# Minibinder design against an Actinomycetes DUF448 domain-containing protein

Target sequence: MFKGAKMGAIRRCLGCRESDAVENLLRCVAKENRVVVDGKAKETGRGAWVHLNFECLSLSLTRRAWSRALKQGSQLDCSELNDLSRSPDLAKNRLNG

Starting binder sequence: PRPLSAAERQRLFQRIVRAMRGDPDEIERELRGLLSPEAVRRIREAMERGDATEAFKIVREANEALQ

Predicted structure:
């Protein structure tokens, strides 16, 4: 059984809780008490993953999932992801594909 | 040229993220067919920095300029 995050790895979306390849997910990390997007998926430390759509981002934000997933004792500033989730350029749900 | 739909923009965002982790040159050719040369240059610079949020913002701004 494979453990850890390698290219081609499978991770669970923090929003919908469904598994997907990391290539289809957005990685985020905690930096300076903020959740920040790790676009290249190269930041060291604990990360968590989410599908890039309104529903998955919104679910991840309303359940305080980021604080738990990133092992932070306090609420993180999620303003970057919140702004992203409200973009008119995101579909409401996951795109098939 | 007409503006991209929301679904088309979302698919483009997903491809941008994948390109940031792999080969950015793959997406650059596609972007040149969709957006102005200035927008493409700025997106490529953001991708090189790993700034996905900025890349998405540039796509949005360039698409709004077409409306």
């Amino acid at each position: 059984m494979f453990k850890g995050a390698k290219m081609g790895a499978i991770r669970r979306c923090l929003g919908c809780r469904e598994s997907d390849a990391v290539e289809n997910l957005l990685r985020c990390v905690a930096k300076e008490n903020r959740v920040v997007v790790d676009g290249k998926a190269k930041e060291t430390g604990r990360g968590a993953w989410v599908h890039l759509n309104f529903e998955c981002l919104s679910l991840s934000l309303t359940r305080r999932a980021w604080s738990r997933a990133l092992k932070q004792g306090s609420q993180l500033d999620c303003s970057e992801l919140n702004d992203l989730s409200r973009s008119p350029d995101l579909a409401k749900n996951r795109l098939n594909g | 040229p007409r503006p991209l739909s929301a679904a088309e923009r979302q698919r483009l965002f997903q491809r941008i993220v994948r390109a940031m982790r792999g080969d950015p040159d793959e997406i650059e050719r596609e972007l040149r067919g969709l957006l102005s040369p200035e927008a493409v240059r700025r997106i490529r610079e953001a991708m090189e920095r790993g700034d996905a949020t900025e890349a998405f913002k540039i796509v949005r701004e360039a698409n709004e300029a077409l409306q």

All structures and binding effects described here were predicted by computation, not measured.

## Helix 1 and the target's G39 and D89 loops

Round 1 tested R21W in binder helix 1. R21 hydrogen-bonded to the backbone of target V22, L25 and G39 and lay against K40 and A41. The predicted effect was strongly negative, and the variant could not be placed reliably on the target. Arginine can donate hydrogen bonds in several directions, a role that tryptophan probably could not fill.

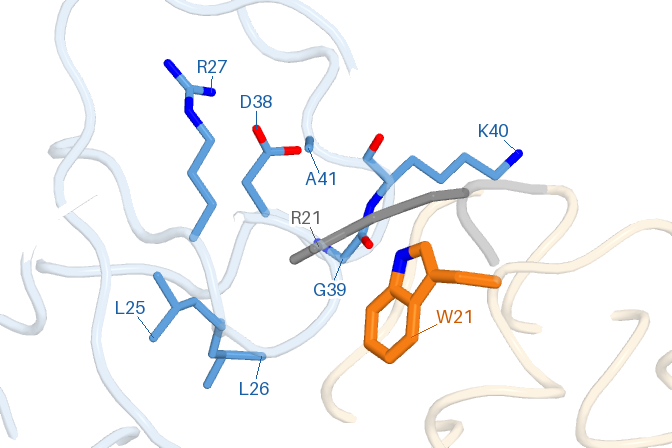
R21W overlaid on the parent's pose, with the old side chain in gray, the new one in orange, and target residues including L25, G39 and K40 in blue. Each close-up shows one of several predicted models, with close polar atoms joined by dashes; the discussion ignores those that don't recur across predictions.

In round 2, F13R replaced a ring that rested on target D89 and L90. Predicted affinity was lower, and no dependable binding mode emerged. Despite the nearby aspartate, this site seemed to prefer a nonpolar side chain to a positive charge.

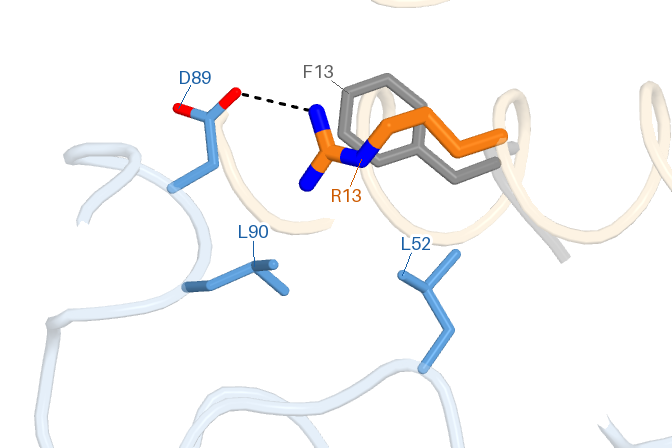
F13R with target L52, D89 and L90.

Round 3 combined F13M/R21N/R60I, changing both of those positions and R60, which touched target D89 from helix 4. The variant was a far poorer predicted binder, with no well-defined complex. Asparagine was probably too short to span the backbone sites that R21 reached, although the mutations were not separated here.

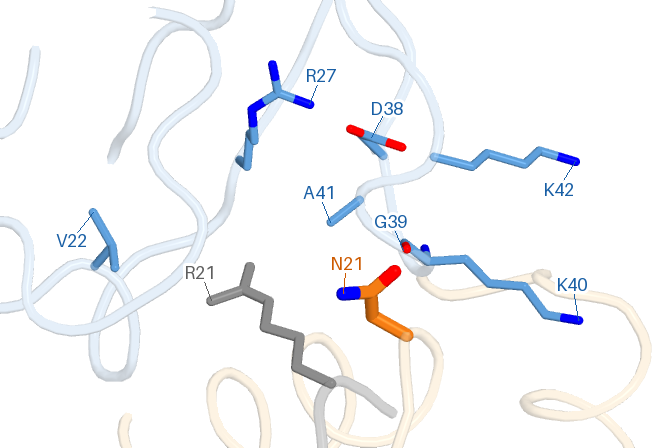
R21N with target residues including V22, G39, K40 and A41.

A7I/R21M/R60E followed in round 4. A7 only grazed target L95, while R21 held its backbone bonds and R60 met target D89. The set was predicted to be highly deleterious and left the binder's placement uncertain. Methionine lacks arginine's hydrogen-bond donors, and E60 may also have been repelled by target D89.

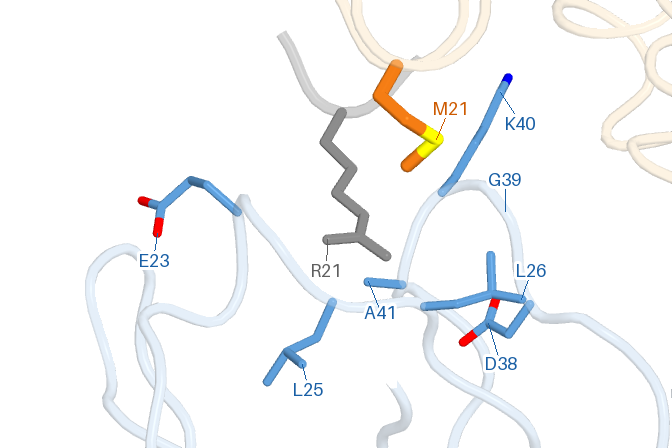
R21M overlaid on the parent's pose, near target L25, G39, K40 and A41.

## Helices 1 and 4 and positions outside the interface

Round 5 introduced Q10P/L34R/T53I. Q10 hydrogen-bonded to the backbone of target L52 and A91 and touched L90, A91 and L95. T53 hydrogen-bonded to target E80, and L34 in helix 2 had no consistent partner on the target. The predicted effect was positive, and this variant replaced the starting design as the parent.

P10 kept only the contact with target L90, I53 nestled against target V37, E80 and L84, and R34 stayed out of the interface. Binder Q14 also gained hydrogen bonds to the backbone of target E23 and L25 and a contact with N24. Broader nonpolar packing by I53 and the new Q14 bonds may have outweighed the loss of Q10's bonds, but no single mutation could be credited.

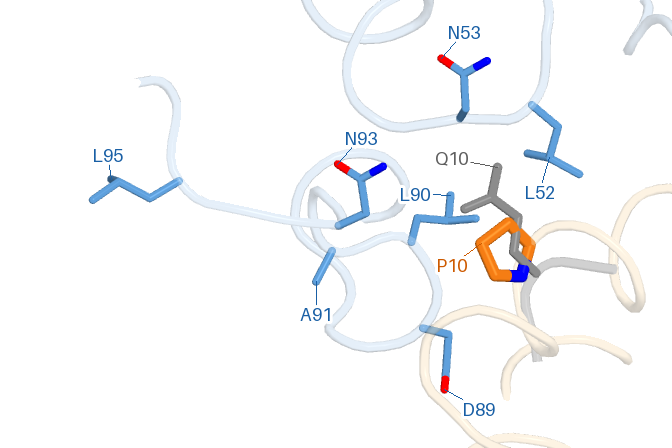
Q10P with target residues including L52, L90, A91 and L95.

In round 6, R9H/R21M/I53K altered R9, which formed a salt bridge with target D89, along with the backbone-binding R21 and the newly packed I53. Predicted affinity was much lower, with no credible arrangement of the complex. Likely contributors were the removal of both arginines and the placement of a charge beside target V37 and L84.

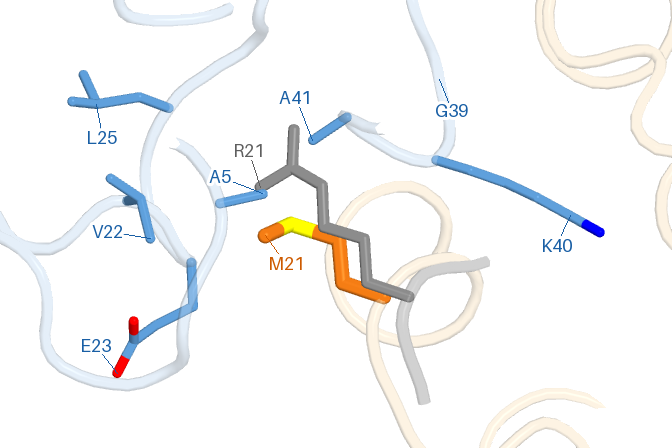
R21M superimposed on the parent's pose, with target V22, L25, G39 and K40.

Round 7 tried A7E, at a helix 1 position with no lasting target contact in this parent. It was predicted to be neutral and was not kept. E7 found no partner either, which probably explained why the added charge mattered little.

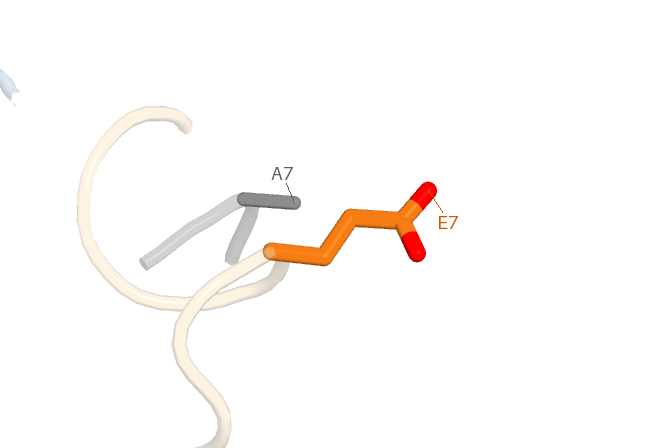
A7E, with no target residue near enough to be drawn.

Round 8 tested Q14Y/R21L/I53Y. Q14 and R21 both bonded to the target backbone around V22 to L25, and I53 sat against target V37, E80 and L84. The result was a much poorer predicted binder that did not dock convincingly. Leucine could not supply R21's side-chain hydrogen bonds, and the tyrosines may have been too bulky.

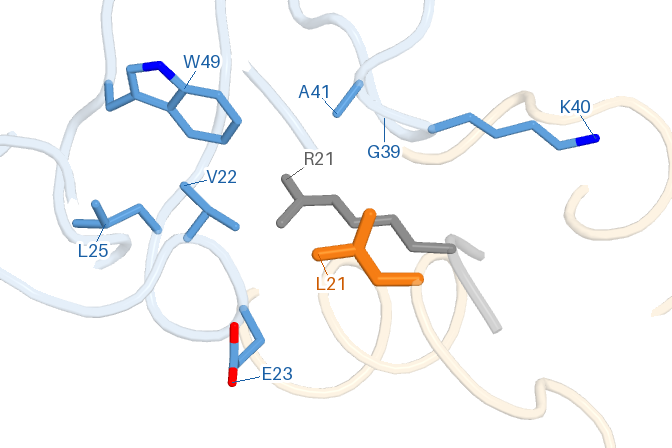
R21L overlaid on the parent's pose, near target V22, L25, G39 and W49.

P24I, in round 9, changed a helix 2 residue that made no persistent contact with the target. Predicted affinity was essentially unchanged, and the parent was retained. I24 also stayed clear of the target, so its nonpolar surface presumably had nothing to engage.

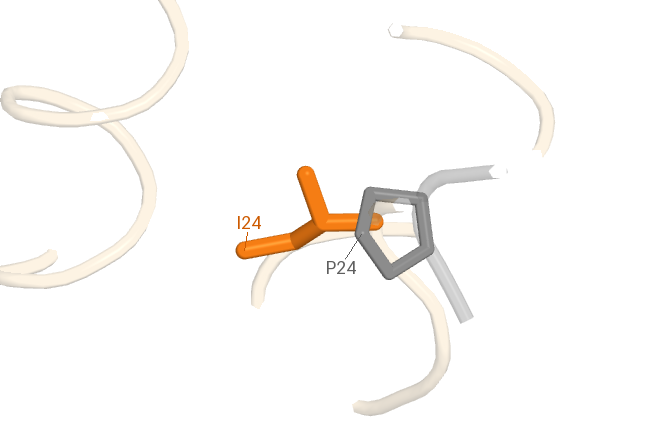
P24I, with no target residue close enough to show.

## The contact face from target E23 to D89

Round 10 examined the salt bridge between binder R9 and target D89 through R9L alone. The predicted effect was negative. L9 made no stable target contact, and binder F13, Q14 and R60 lost their interactions with target L90, L25 and D89, respectively. The charge pair therefore seemed to help seat the wider interface.

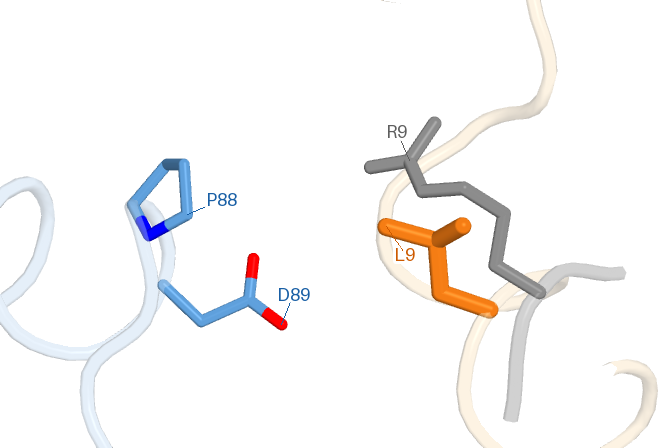
R9L with target P88 and D89.

Round 11 brought R18E/I53Y/F56Y. R18 hydrogen-bonded to target N24 and the backbone of E23. In helix 4, I53 touched target V37, E80 and L84, and F56 lay against target L52 and L84. The combination was predicted to be strongly deleterious and gave no reliable complex, even with R21 intact. E18 may have been repelled by target E23, or the tyrosines may have fitted the largely nonpolar patch poorly.

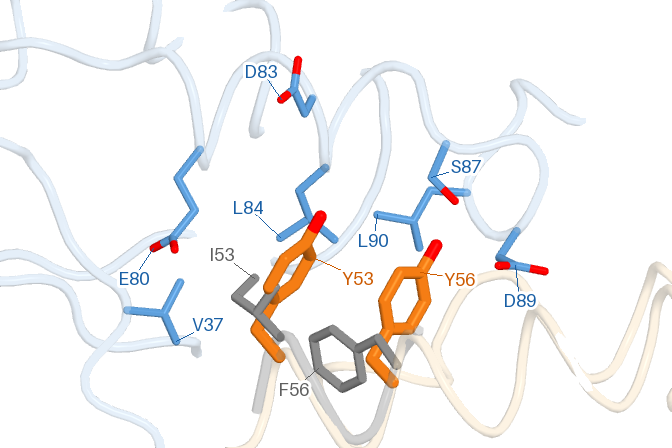
I53Y/F56Y overlaid on the parent's pose, with target residues including V37, E80 and L84.

In round 12, R9F/R21M/F56Y replaced the binder's salt-bridging arginine, its backbone-binding arginine and the ring on target L52 and L84. Predicted affinity was far lower, and the binding mode was unresolved. Loss of both arginines' polar interactions was a plausible cause, leaving the role of Y56 unclear.

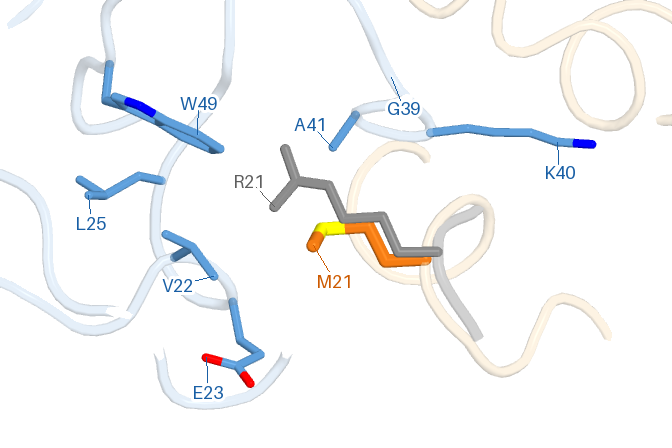
R21M with target residues including V22, L25, G39 and W49.

Round 13 tested R21F/I43L/F56I. R21 and F56 had the contacts just described, while I43 in helix 3 lay outside the interface. The predicted effect was large and negative, with no trustworthy placement of the binder. Phenylalanine has no side-chain donors for the target backbone, and the smaller I56 may have covered target L52 and L84 less well.

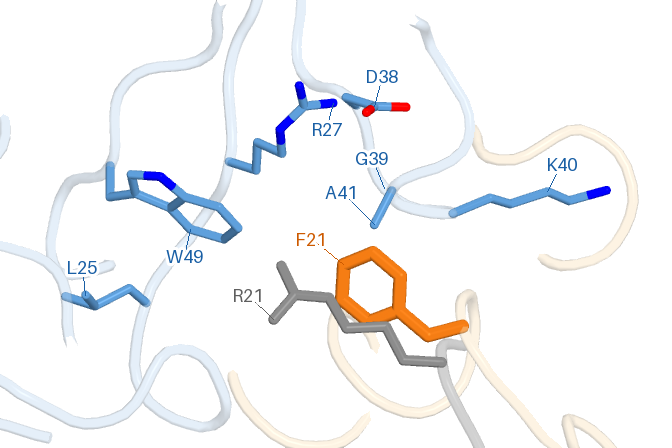
R21F with target residues including L25, R27, G39 and K40.

F13Y/R18H/R21E, in round 14, ran along helix 1. In this parent, F13 touched target L52, D89 and L90, R18 engaged target E23 and N24, and R21 retained its backbone bonds. This was a far poorer predicted binder, whose contacts could not be assigned. Glutamate at position 21 probably faced backbone carbonyls that needed a donor, though the other mutations may have contributed.

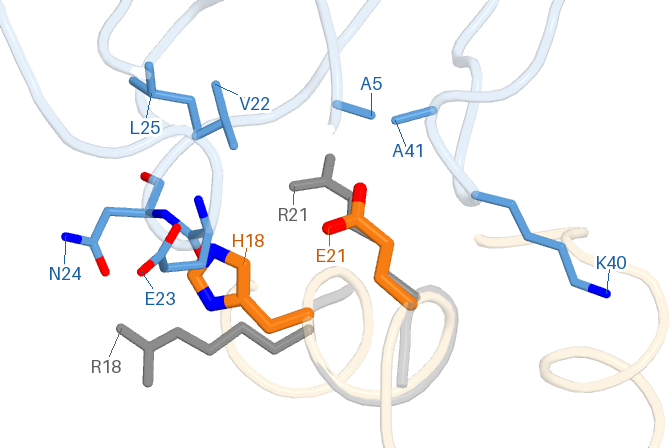
R18H/R21E overlaid on the parent's pose, near target V22, E23, N24 and L25.

## The middle of helix 1 and binder position 60

Round 15 made F13M on its own, replacing the ring that met target L52, D89 and L90. The mutation was predicted to be beneficial and was carried into the parent. M13 touched target D89 and L90 but not L52, and binder P10 gained a contact with target A91. Meanwhile, binder Q14, F56 and R60 lost their interactions with target L25, L52 and D89, respectively.

These contacts did not explain the gain, although a flexible nonpolar chain may have fitted the target loop more comfortably. F13M had also been part of round 3, on an earlier parent, where its companion mutations may have masked a benefit.

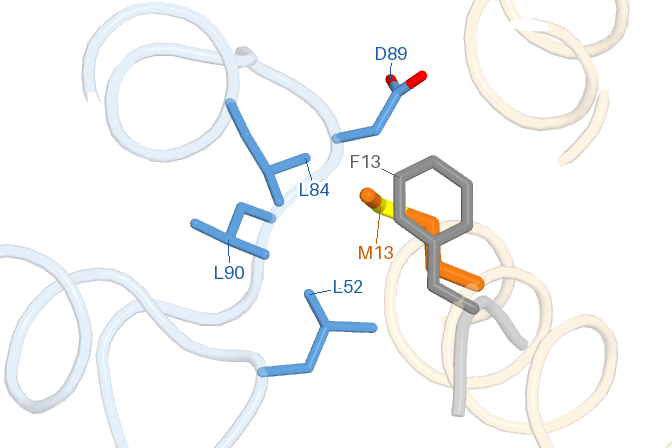
F13M with target L52, L84, D89 and L90.

Round 16 introduced Q14K/D23N/R60H. By then, Q14 only brushed target E23, N24, L52 and L95, R60 leaned on target P88, and binder loop residue D23 had no regular target contact. Predicted affinity was higher, and all three mutations were kept.

K14 lay against target N24 and hydrogen-bonded to it and to the backbone of G97. H60 preserved the contact with target P88 and added a hydrogen bond to D89, while N23 remained outside the interface. Binder F56 regained target L52, and P10 lost target L90. The new hydrogen bonds were a likely source of the gain, but their separate effects were unknown.

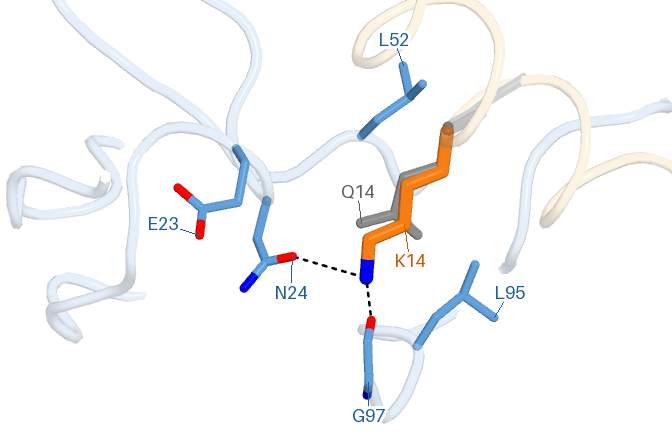
Q14K with target E23, N24, L52, L95 and G97.

## The whole interface

The round 16 variant was the best overall and a far better predicted binder than the start, with a confidently modelled interface. It carried Q10P/F13M/Q14K/D23N/L34R/T53I/R60H.

Final binder sequence: PRPLSAAERPRLMKRIVRAMRGNPDEIERELRGRLSPEAVRRIREAMERGDAIEAFKIVHEANEALQ

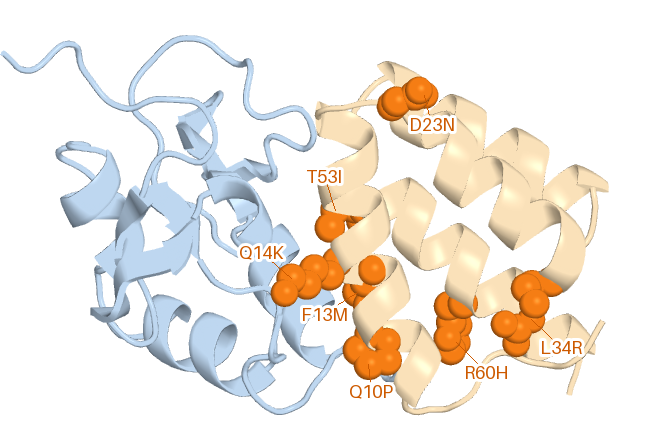
The final complex, with the target in pale blue, the binder in pale orange and side chains that differ from the start as orange spheres.

The predictions favored a helix 1 that reached the target's loops with long hydrogen-bond donors. Binder R21 bridged the backbone of target V22, L25 and G39, and every variant lacking it fared far worse, although only tryptophan was tested alone. R9 supplied the salt bridge to target D89, while K14 and R18 bonded around target N24. At binder position 13, methionine was preferred to phenylalanine, and arginine was disfavored.

On helix 4, the favored design placed nonpolar I53 and F56 against the patch formed by target V37, L52 and L84, with H60 hydrogen-bonding to target D89. Those preferences, like the ones at binder positions 14 and 18, rested on combined mutations. The predictions argued against replacing R21 or R9 and, more tentatively, against acidic residues facing target E23 or D89 and tyrosine or lysine on the nonpolar patch. Single changes at binder positions 7 and 24, outside the contact surface, offered no predicted benefit.